Nanobody mutants against an anti-sigma factor antagonist

The surface this nanobody covers is made of several strands, the loops around them and a short stretch of helix, and it mixes hydrophobic side chains with charged ones. It belongs to an anti-sigma factor antagonist from Lachnospiraceae. All structures and outcomes here are computed, and none has been checked by experiment.

Target sequence: MEYQIQENCLTVFMPKEVDHYSSEKIKQDADKLIQKKHIKHMIFDFKNTDFMDSSGIGVIMGRYRLLSIIGGEIWAVHVSERLKKTLLMSGVGKYIHVCEEEEVR

Starting nanobody sequence: EVQLVESGGGLVQPGGSLRLSCAASGFTLSYSEISWVRQAPGKGLEWIGRILPPSYLGYNPSLKSLVTISRDNSKNTLYLQMNSLRAEDTATYYCARRSSQPDRPFDIWGQGTTVTVSS

A model of the two together, with the target as the first chain:
Amino acid sequence: MEYQIQENCLTVFMPKEVDHYSSEKIKQDADKLIQKKHIKHMIFDFKNTDFMDSSGIGVIMGRYRLLSIIGGEIWAVHVSERLKKTLLMSGVGKYIHVCEEEEVR
Amino acid sequence: EVQLVESGGGLVQPGGSLRLSCAASGFTLSYSEISWVRQAPGKGLEWIGRILPPSYLGYNPSLKSLVTISRDNSKNTLYLQMNSLRAEDTATYYCARRSSQPDRPFDIWGQGTTVTVSS
């Protein structure tokens, strides 16, 4: 998995398929980085993601519960129209910022 | 007190360039999602773009070739660089902070700075 840290923000570059196996790895890696690097904010970058199941929703919500205690916020970026539907239908839009797919400079 | 204050607007000729500033006070700009939004006379609001912590940029696709967002953390100030300005870019330009609750509207707005593109 690919991660980037800048200041107190952790960016997770989500894989092509976010399934049970990749979700468990992301959870473990993110939790270690959050603690060691005092992360407050997270970005989940879906630029290369074609598919996500409910285990991916669980990873996002688990990190929301963790970071919201300290006032942290979470963004989902480069979200395709299909993934946007998955995220919004799951109800995470009440808790995380779901950004539309857009060209980044 | 939490405030956003835009500046740098004015009269500019077609084809010209202008840099707008958005100075934040009462909070640290780099910890928040901040957007630039504009409103042309008699029209609704048009979203220009945003910056997420720490420096993740996003733009309205119809405007992306005309604008650049940047931030100077030492001055707690956000910038909007606009190039090749045309009459349709005449508007009041606002910066706005996104509420920490995702489905809520922007919670802090500046008063706006007016840009007029005219010969």

Residues are numbered sequentially along each chain, without an antibody numbering scheme. At the start, binder E33 in CDR1 and L52 and P53 in CDR2 gather around the target's W75. Binder Y56 lies against target I43, V77 and H78, while binder P102 in CDR3 rests on target K94 to H97. Each mutant is made from, and compared with, the best design so far, called the incumbent.

P102→Q is predicted to impair binding. The binder's proline sits against target K94, Y95, I96 and H97, where a helix runs into a loop, but the glutamine mutant cannot be placed reliably. A flexible polar chain probably substitutes poorly for a compact ring that also restrains the backbone.

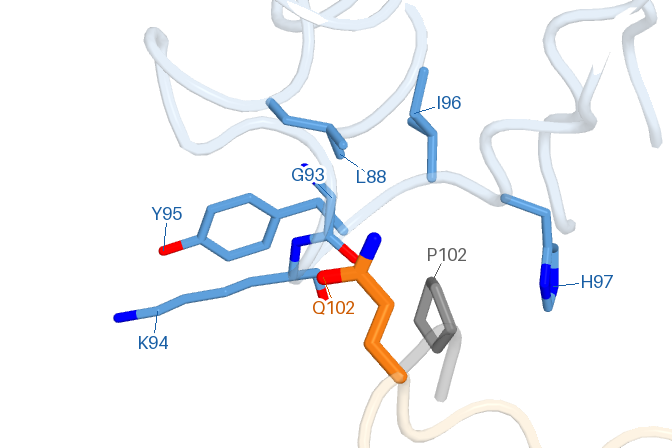
P102→Q laid onto the incumbent's pose near target K94 to H97, with the old side chain gray, the new one orange and target residues blue. In every panel, a dashed line is a polar contact in that particular model; the text follows the consensus of the predictions, so the two can differ.

Y56→R, in CDR2, is expected to reduce affinity. Tyrosine covers target I43, V77 and H78 and hydrogen-bonds to D45, whereas arginine leaves the binding geometry uncertain. Although arginine could in principle pair with an aspartate, it seems less suited to this partly hydrophobic patch.

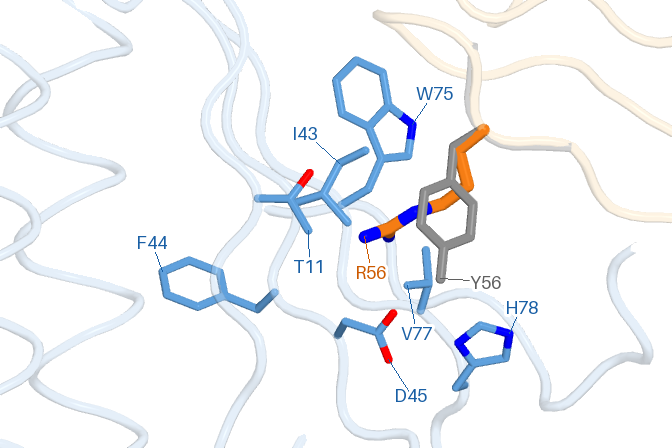
Y56→R laid onto the incumbent's pose, with target I43, D45, V77 and H78.

The P54→G mutant is predicted to bind more tightly and becomes the incumbent. This CDR2 proline presses on target strand residues Q6 and C9, which glycine only grazes. Less contact is favored here, perhaps because glycine relieves crowding or allows a backbone shape that seats its neighbors better.

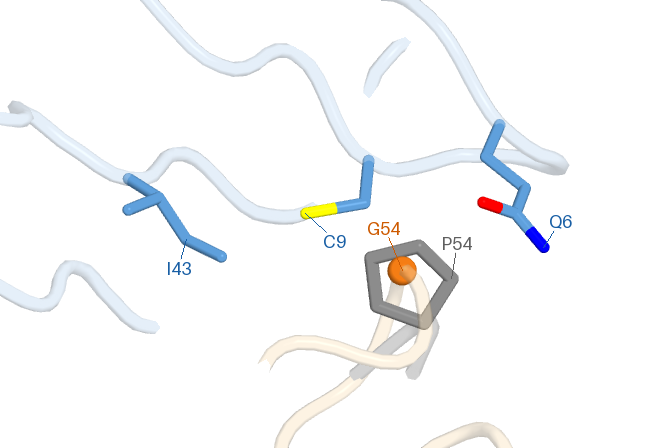
P54→G beside target Q6, C9 and I43.

R98→Q, in CDR3, is expected to reduce affinity sharply. The arginine only brushes target H97 in this incumbent, yet the mutant yields no dependable complex. So slight a contact does not explain the loss, and a role for the charge or for support of the loop remains a guess.

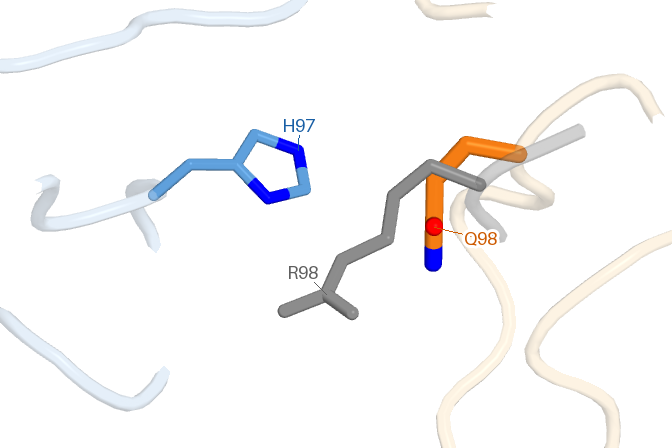
R98→Q beside target H97.

With L52→F, the nanobody is predicted to bind much more weakly. The CDR2 leucine fits against I43 and W75 on the target's strands, and with phenylalanine no trustworthy pose emerges. Both side chains are hydrophobic, so the likely trouble is the size and shape of the rigid ring.

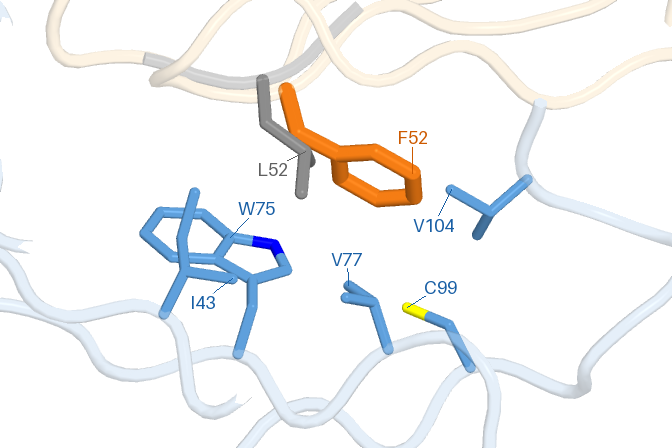
L52→F among target I43, W75, V77 and C99.

Y59→K leaves predicted binding about the same, and the incumbent keeps its tyrosine. This CDR2 residue skims target E102 and E103, while lysine skims only E102. The backbone of binder G54 gains a hydrogen bond to target R105, with no evident net benefit. Placing a positive charge near acidic residues does not guarantee a salt bridge.

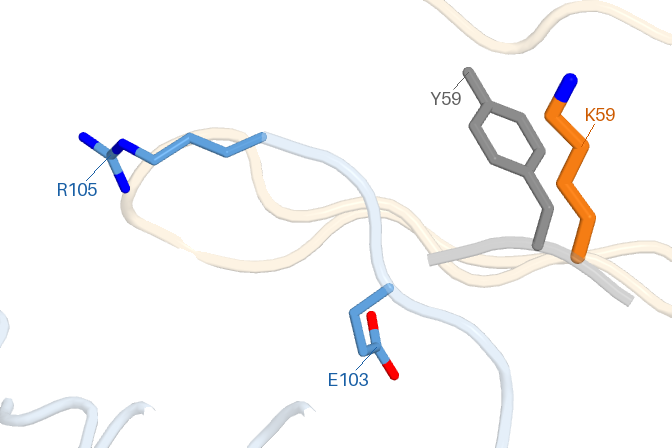
Y59→K near target E103 and R105.

P102→S is predicted to impair binding severely. The proline's contacts with target K94 to H97 give way to a complex that cannot be modelled with confidence. Since small serine and longer glutamine both fall short, the ring's shape or stiffness probably matters more than size alone.

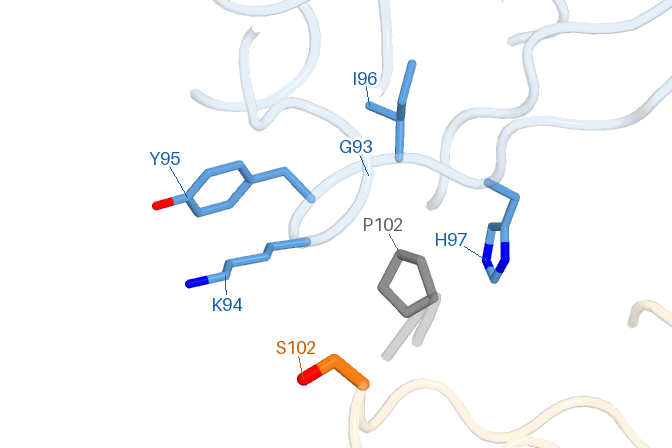
P102→S laid onto the incumbent's pose, with target G93 to H97.

The Y56→S mutant is predicted to bind more weakly. In this incumbent, tyrosine lies against target I43, D45, V77 and H78 and hydrogen-bonds to both D45 and H78. Serine retains just a faint contact with I43. It has a hydroxyl too, but apparently lacks the reach and surface that the ring provides.

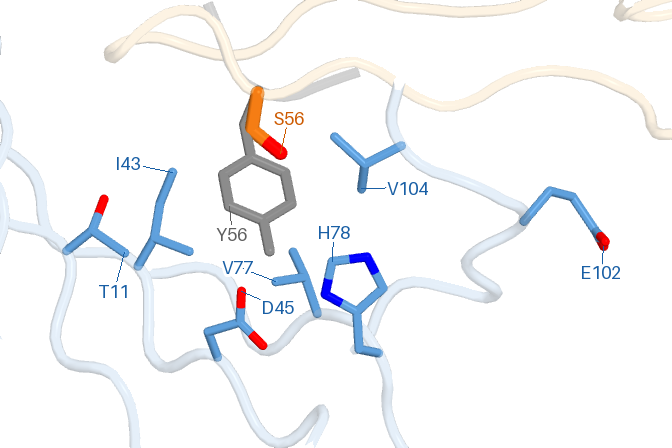
Y56→S with target I43, D45, V77 and H78.

D103→G, in CDR3, is expected to enhance affinity, and it joins G54 in the incumbent. The aspartate makes only glancing contact with target G93 and K94, and glycine makes no lasting contact at all. These contacts do not account for the gain. Removing the charge or freeing the backbone next to binder P102 may help the loop settle.

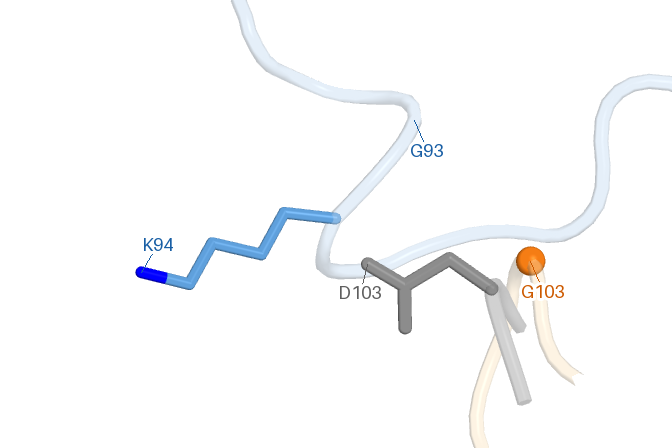
D103→G beside target G93 and K94.

R98→Y is predicted to impair binding greatly. In the current incumbent, the arginine forms a salt bridge with target loop residue E103. Tyrosine cannot supply that charge, and the mutant's placement is uncertain. Together with the glutamine result, this suggests that neither a polar nor an aromatic neutral side chain can stand in for arginine.

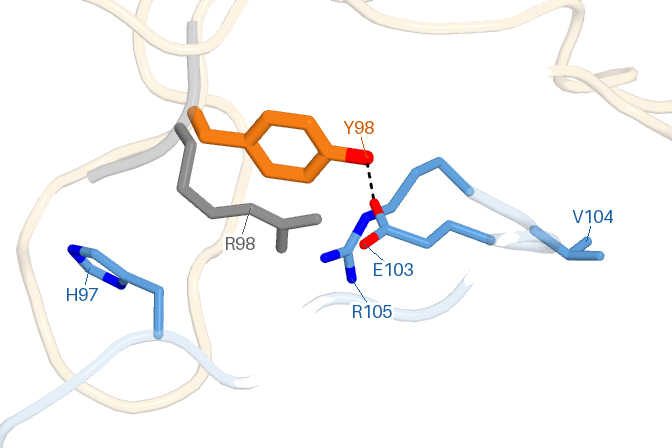
R98→Y near target H97, E103, V104 and R105.

Y31→D, in CDR1, is expected to enhance affinity greatly and is carried forward with G54 and G103. Tyrosine hardly engages target N8, H41 and E73, whereas aspartate makes a salt bridge with target K40 and a hydrogen bond to H41. The gain plausibly comes from exchanging a loosely placed ring for two specific polar interactions.

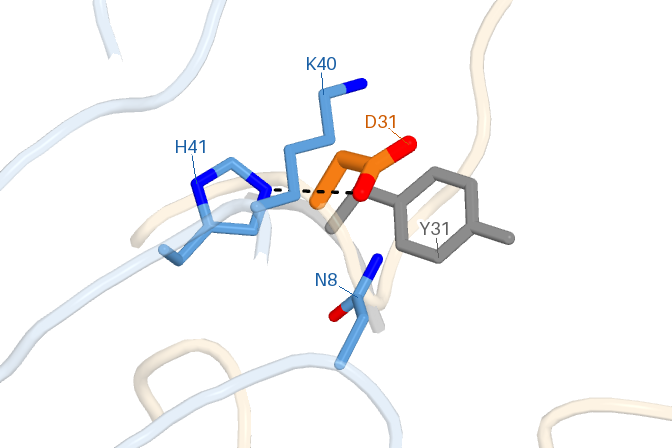
Y31→D with target N8, K40 and H41.

With D31→S, the binder is predicted to bind far more weakly. The salt bridge to target K40 and the hydrogen bond to H41 both go, leaving light contact with target H41 and E73. This suggests that aspartate's advantage comes from its carboxylate, beyond simply being smaller than tyrosine.

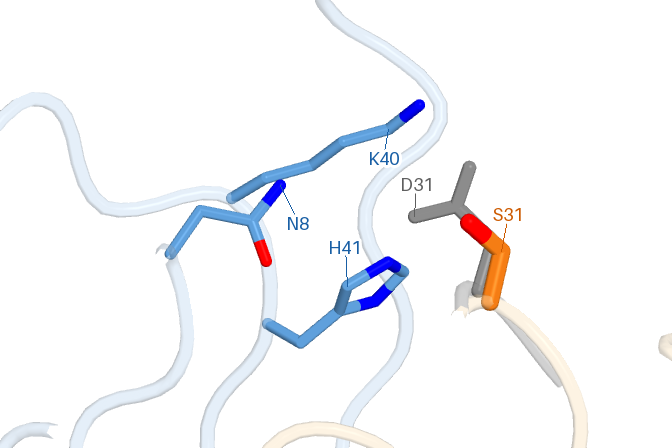
D31→S with target N8, K40 and H41.

Expected affinity is essentially unchanged by I34→M, so the incumbent stands. Neither side chain at this CDR1 position holds a contact with the target. The salt bridge from binder R98 to target E103 disappears without an apparent cost, a hint that the arginine's value extends beyond that one pairing.

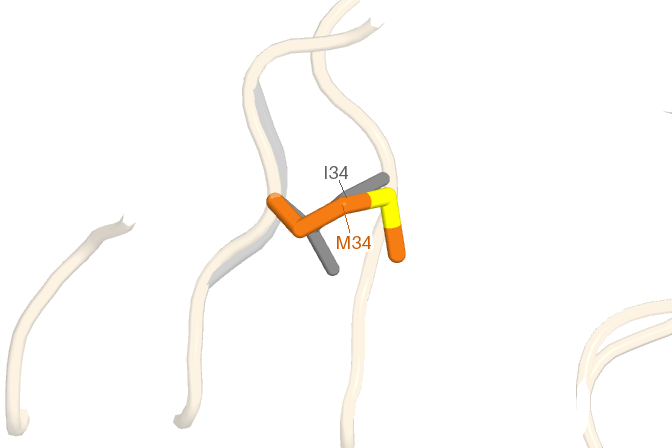
I34→M, with no target residue close enough to be drawn.

G54→A is predicted to impair binding strongly. Glycine lightly touches target Q6, E7 and C9, while alanine presses on C9 and the pose shifts. Binder D31 gains hydrogen bonds to target N8 and H41 but loses its salt bridge to K40. Also lost are the hydrogen bond from binder Y56 to target H78 and the salt bridge from binder framework residue R71 to target E7. One methyl group seems enough to pull other contacts out of line.

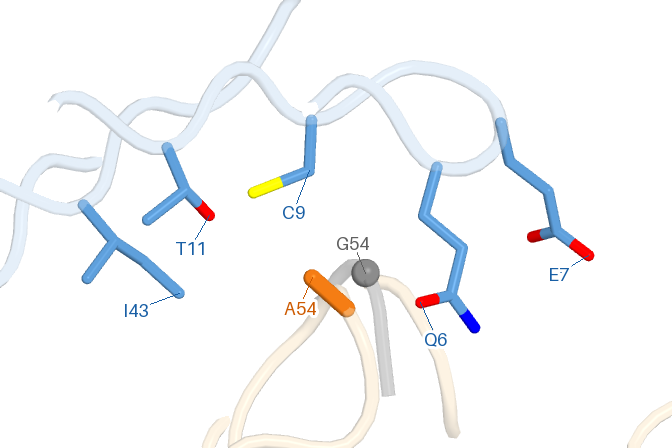
G54→A beside target Q6, E7, C9 and T11.

The Y56→N mutant is predicted to bind much more weakly. Tyrosine now contacts target T11 as well as I43, V77 and H78, and keeps its hydrogen bonds to D45 and H78. Asparagine holds none of these, and the binder shifts position. A short amide presumably cannot span the patch.

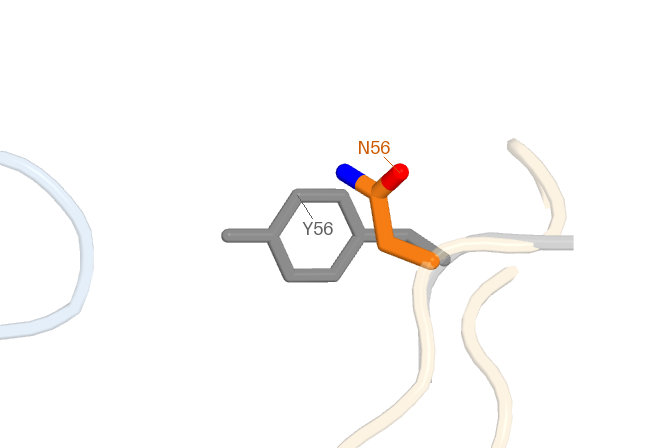
Y56→N with the old binder laid onto the new pose and no target residue close enough to be drawn.

Y56→I is expected to reduce affinity. Isoleucine still rests on target I43, but gives up tyrosine's other contacts and both hydrogen bonds, and the bridge from binder R98 to target E103 is lost too. Hydrophobic character alone appears to do only part of tyrosine's job.

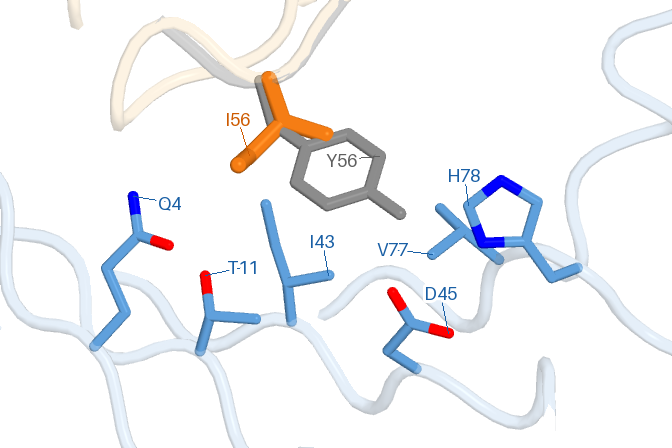
Y56→I among target T11, I43, D45, V77 and H78.

G54→Y is expected to reduce affinity substantially. Tyrosine spreads over target Q4, Q6 and C9, where glycine has little contact, and binder D31 gains packing against target H41. The added contacts do not explain the loss. With proline, alanine and tyrosine all ranking below glycine, the loop may need a conformation that side chains hinder.

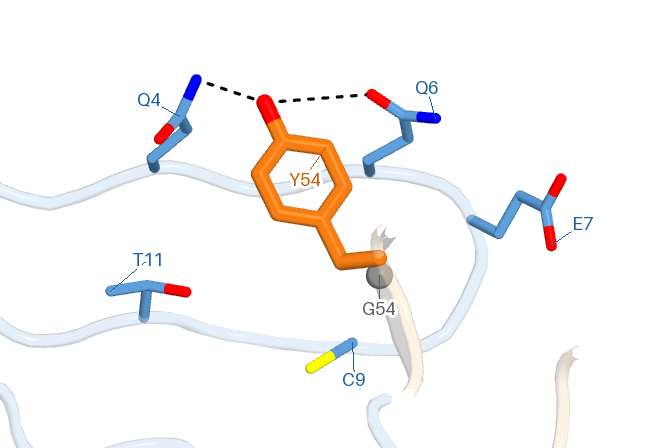
G54→Y beside target Q4, Q6, E7 and C9.

R50→L, in CDR2, is predicted to impair binding. Arginine lies against target C99 and forms a salt bridge with E103, while leucine merely grazes E102. Binder Y56 trades packing on target T11 and H78 for V104, and binder R98 loses its bridge to target E103. Binder Y59 gains a backbone hydrogen bond with target E103 and contact with R105, but these apparently do not make up for the lost charge pairs and packing.

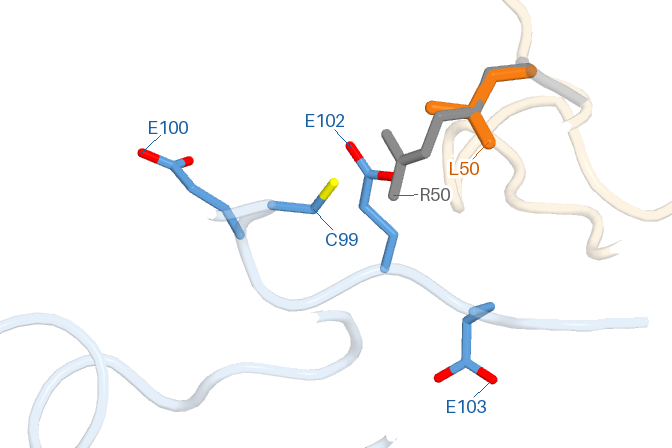
R50→L near target C99, E100, E102 and E103.

With P102→H, the nanobody is predicted to bind far more weakly. Histidine keeps proline's contacts with target K94 to H97 and adds a hydrogen bond to H97, while binder R98 loses its bridge to target E103. That bridge also vanishes with I34→M at no clear cost, so the contacts explain little. As with glutamine and serine, the missing ingredient may be proline's hold on the backbone.

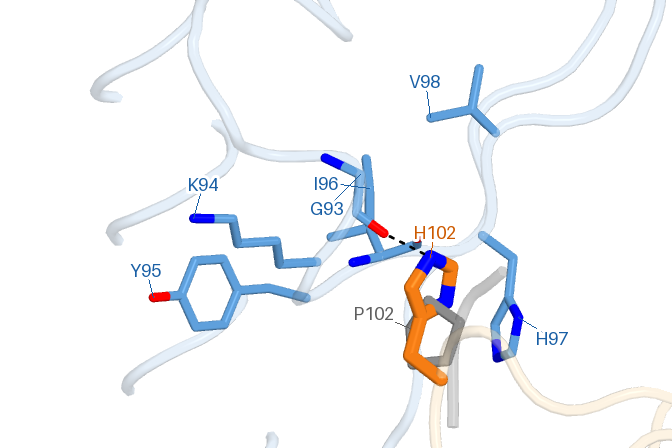
P102→H with target K94, Y95, I96 and H97.

The best design overall carries Y31→D/P54→G/D103→G. It is predicted to bind far more tightly than the starting nanobody, and its interface is modelled with confidence.

Final nanobody sequence: EVQLVESGGGLVQPGGSLRLSCAASGFTLSDSEISWVRQAPGKGLEWIGRILPGSYLGYNPSLKSLVTISRDNSKNTLYLQMNSLRAEDTATYYCARRSSQPGRPFDIWGQGTTVTVSS

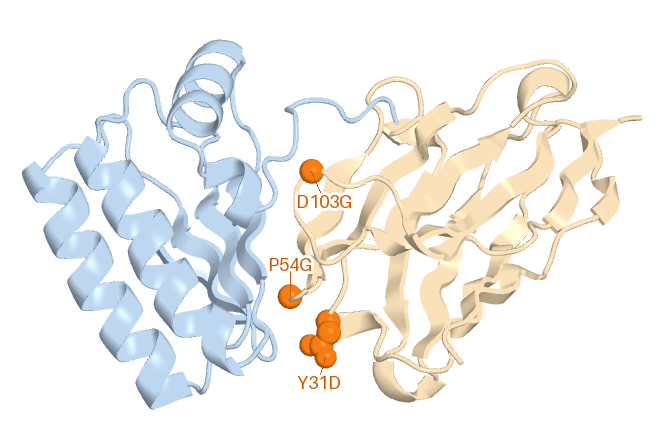
The whole final complex, with the target pale blue, the binder pale orange and the side chains that differ from the start as orange spheres.

The predictions favor a binder that fits the target's strands closely, with E33, L52 and P53 around target W75. At binder position 52, leucine is preferred to the bulkier phenylalanine. Position 56 does best with tyrosine, which both covers target I43 and V77 and hydrogen-bonds to D45 and H78. Proline at binder position 102 supplies a second area of packing, on target K94 to H97.

Around this core, the predictions favor complementary charges: aspartate at binder position 31 for target K40 and H41, and arginines at binder positions 50 and 98 near target E103. Binder framework residues R71 and N73 also reach target E7, though no mutant tests them. Glycine is preferred at binder positions 54 and 103, while 34 and 59 each tolerate the one substitution tried. The changes to avoid are adding a side chain at 54, neutralizing 31, 50 or 98, and replacing the binder's Y56 or P102, even when the new residue offers an extra contact.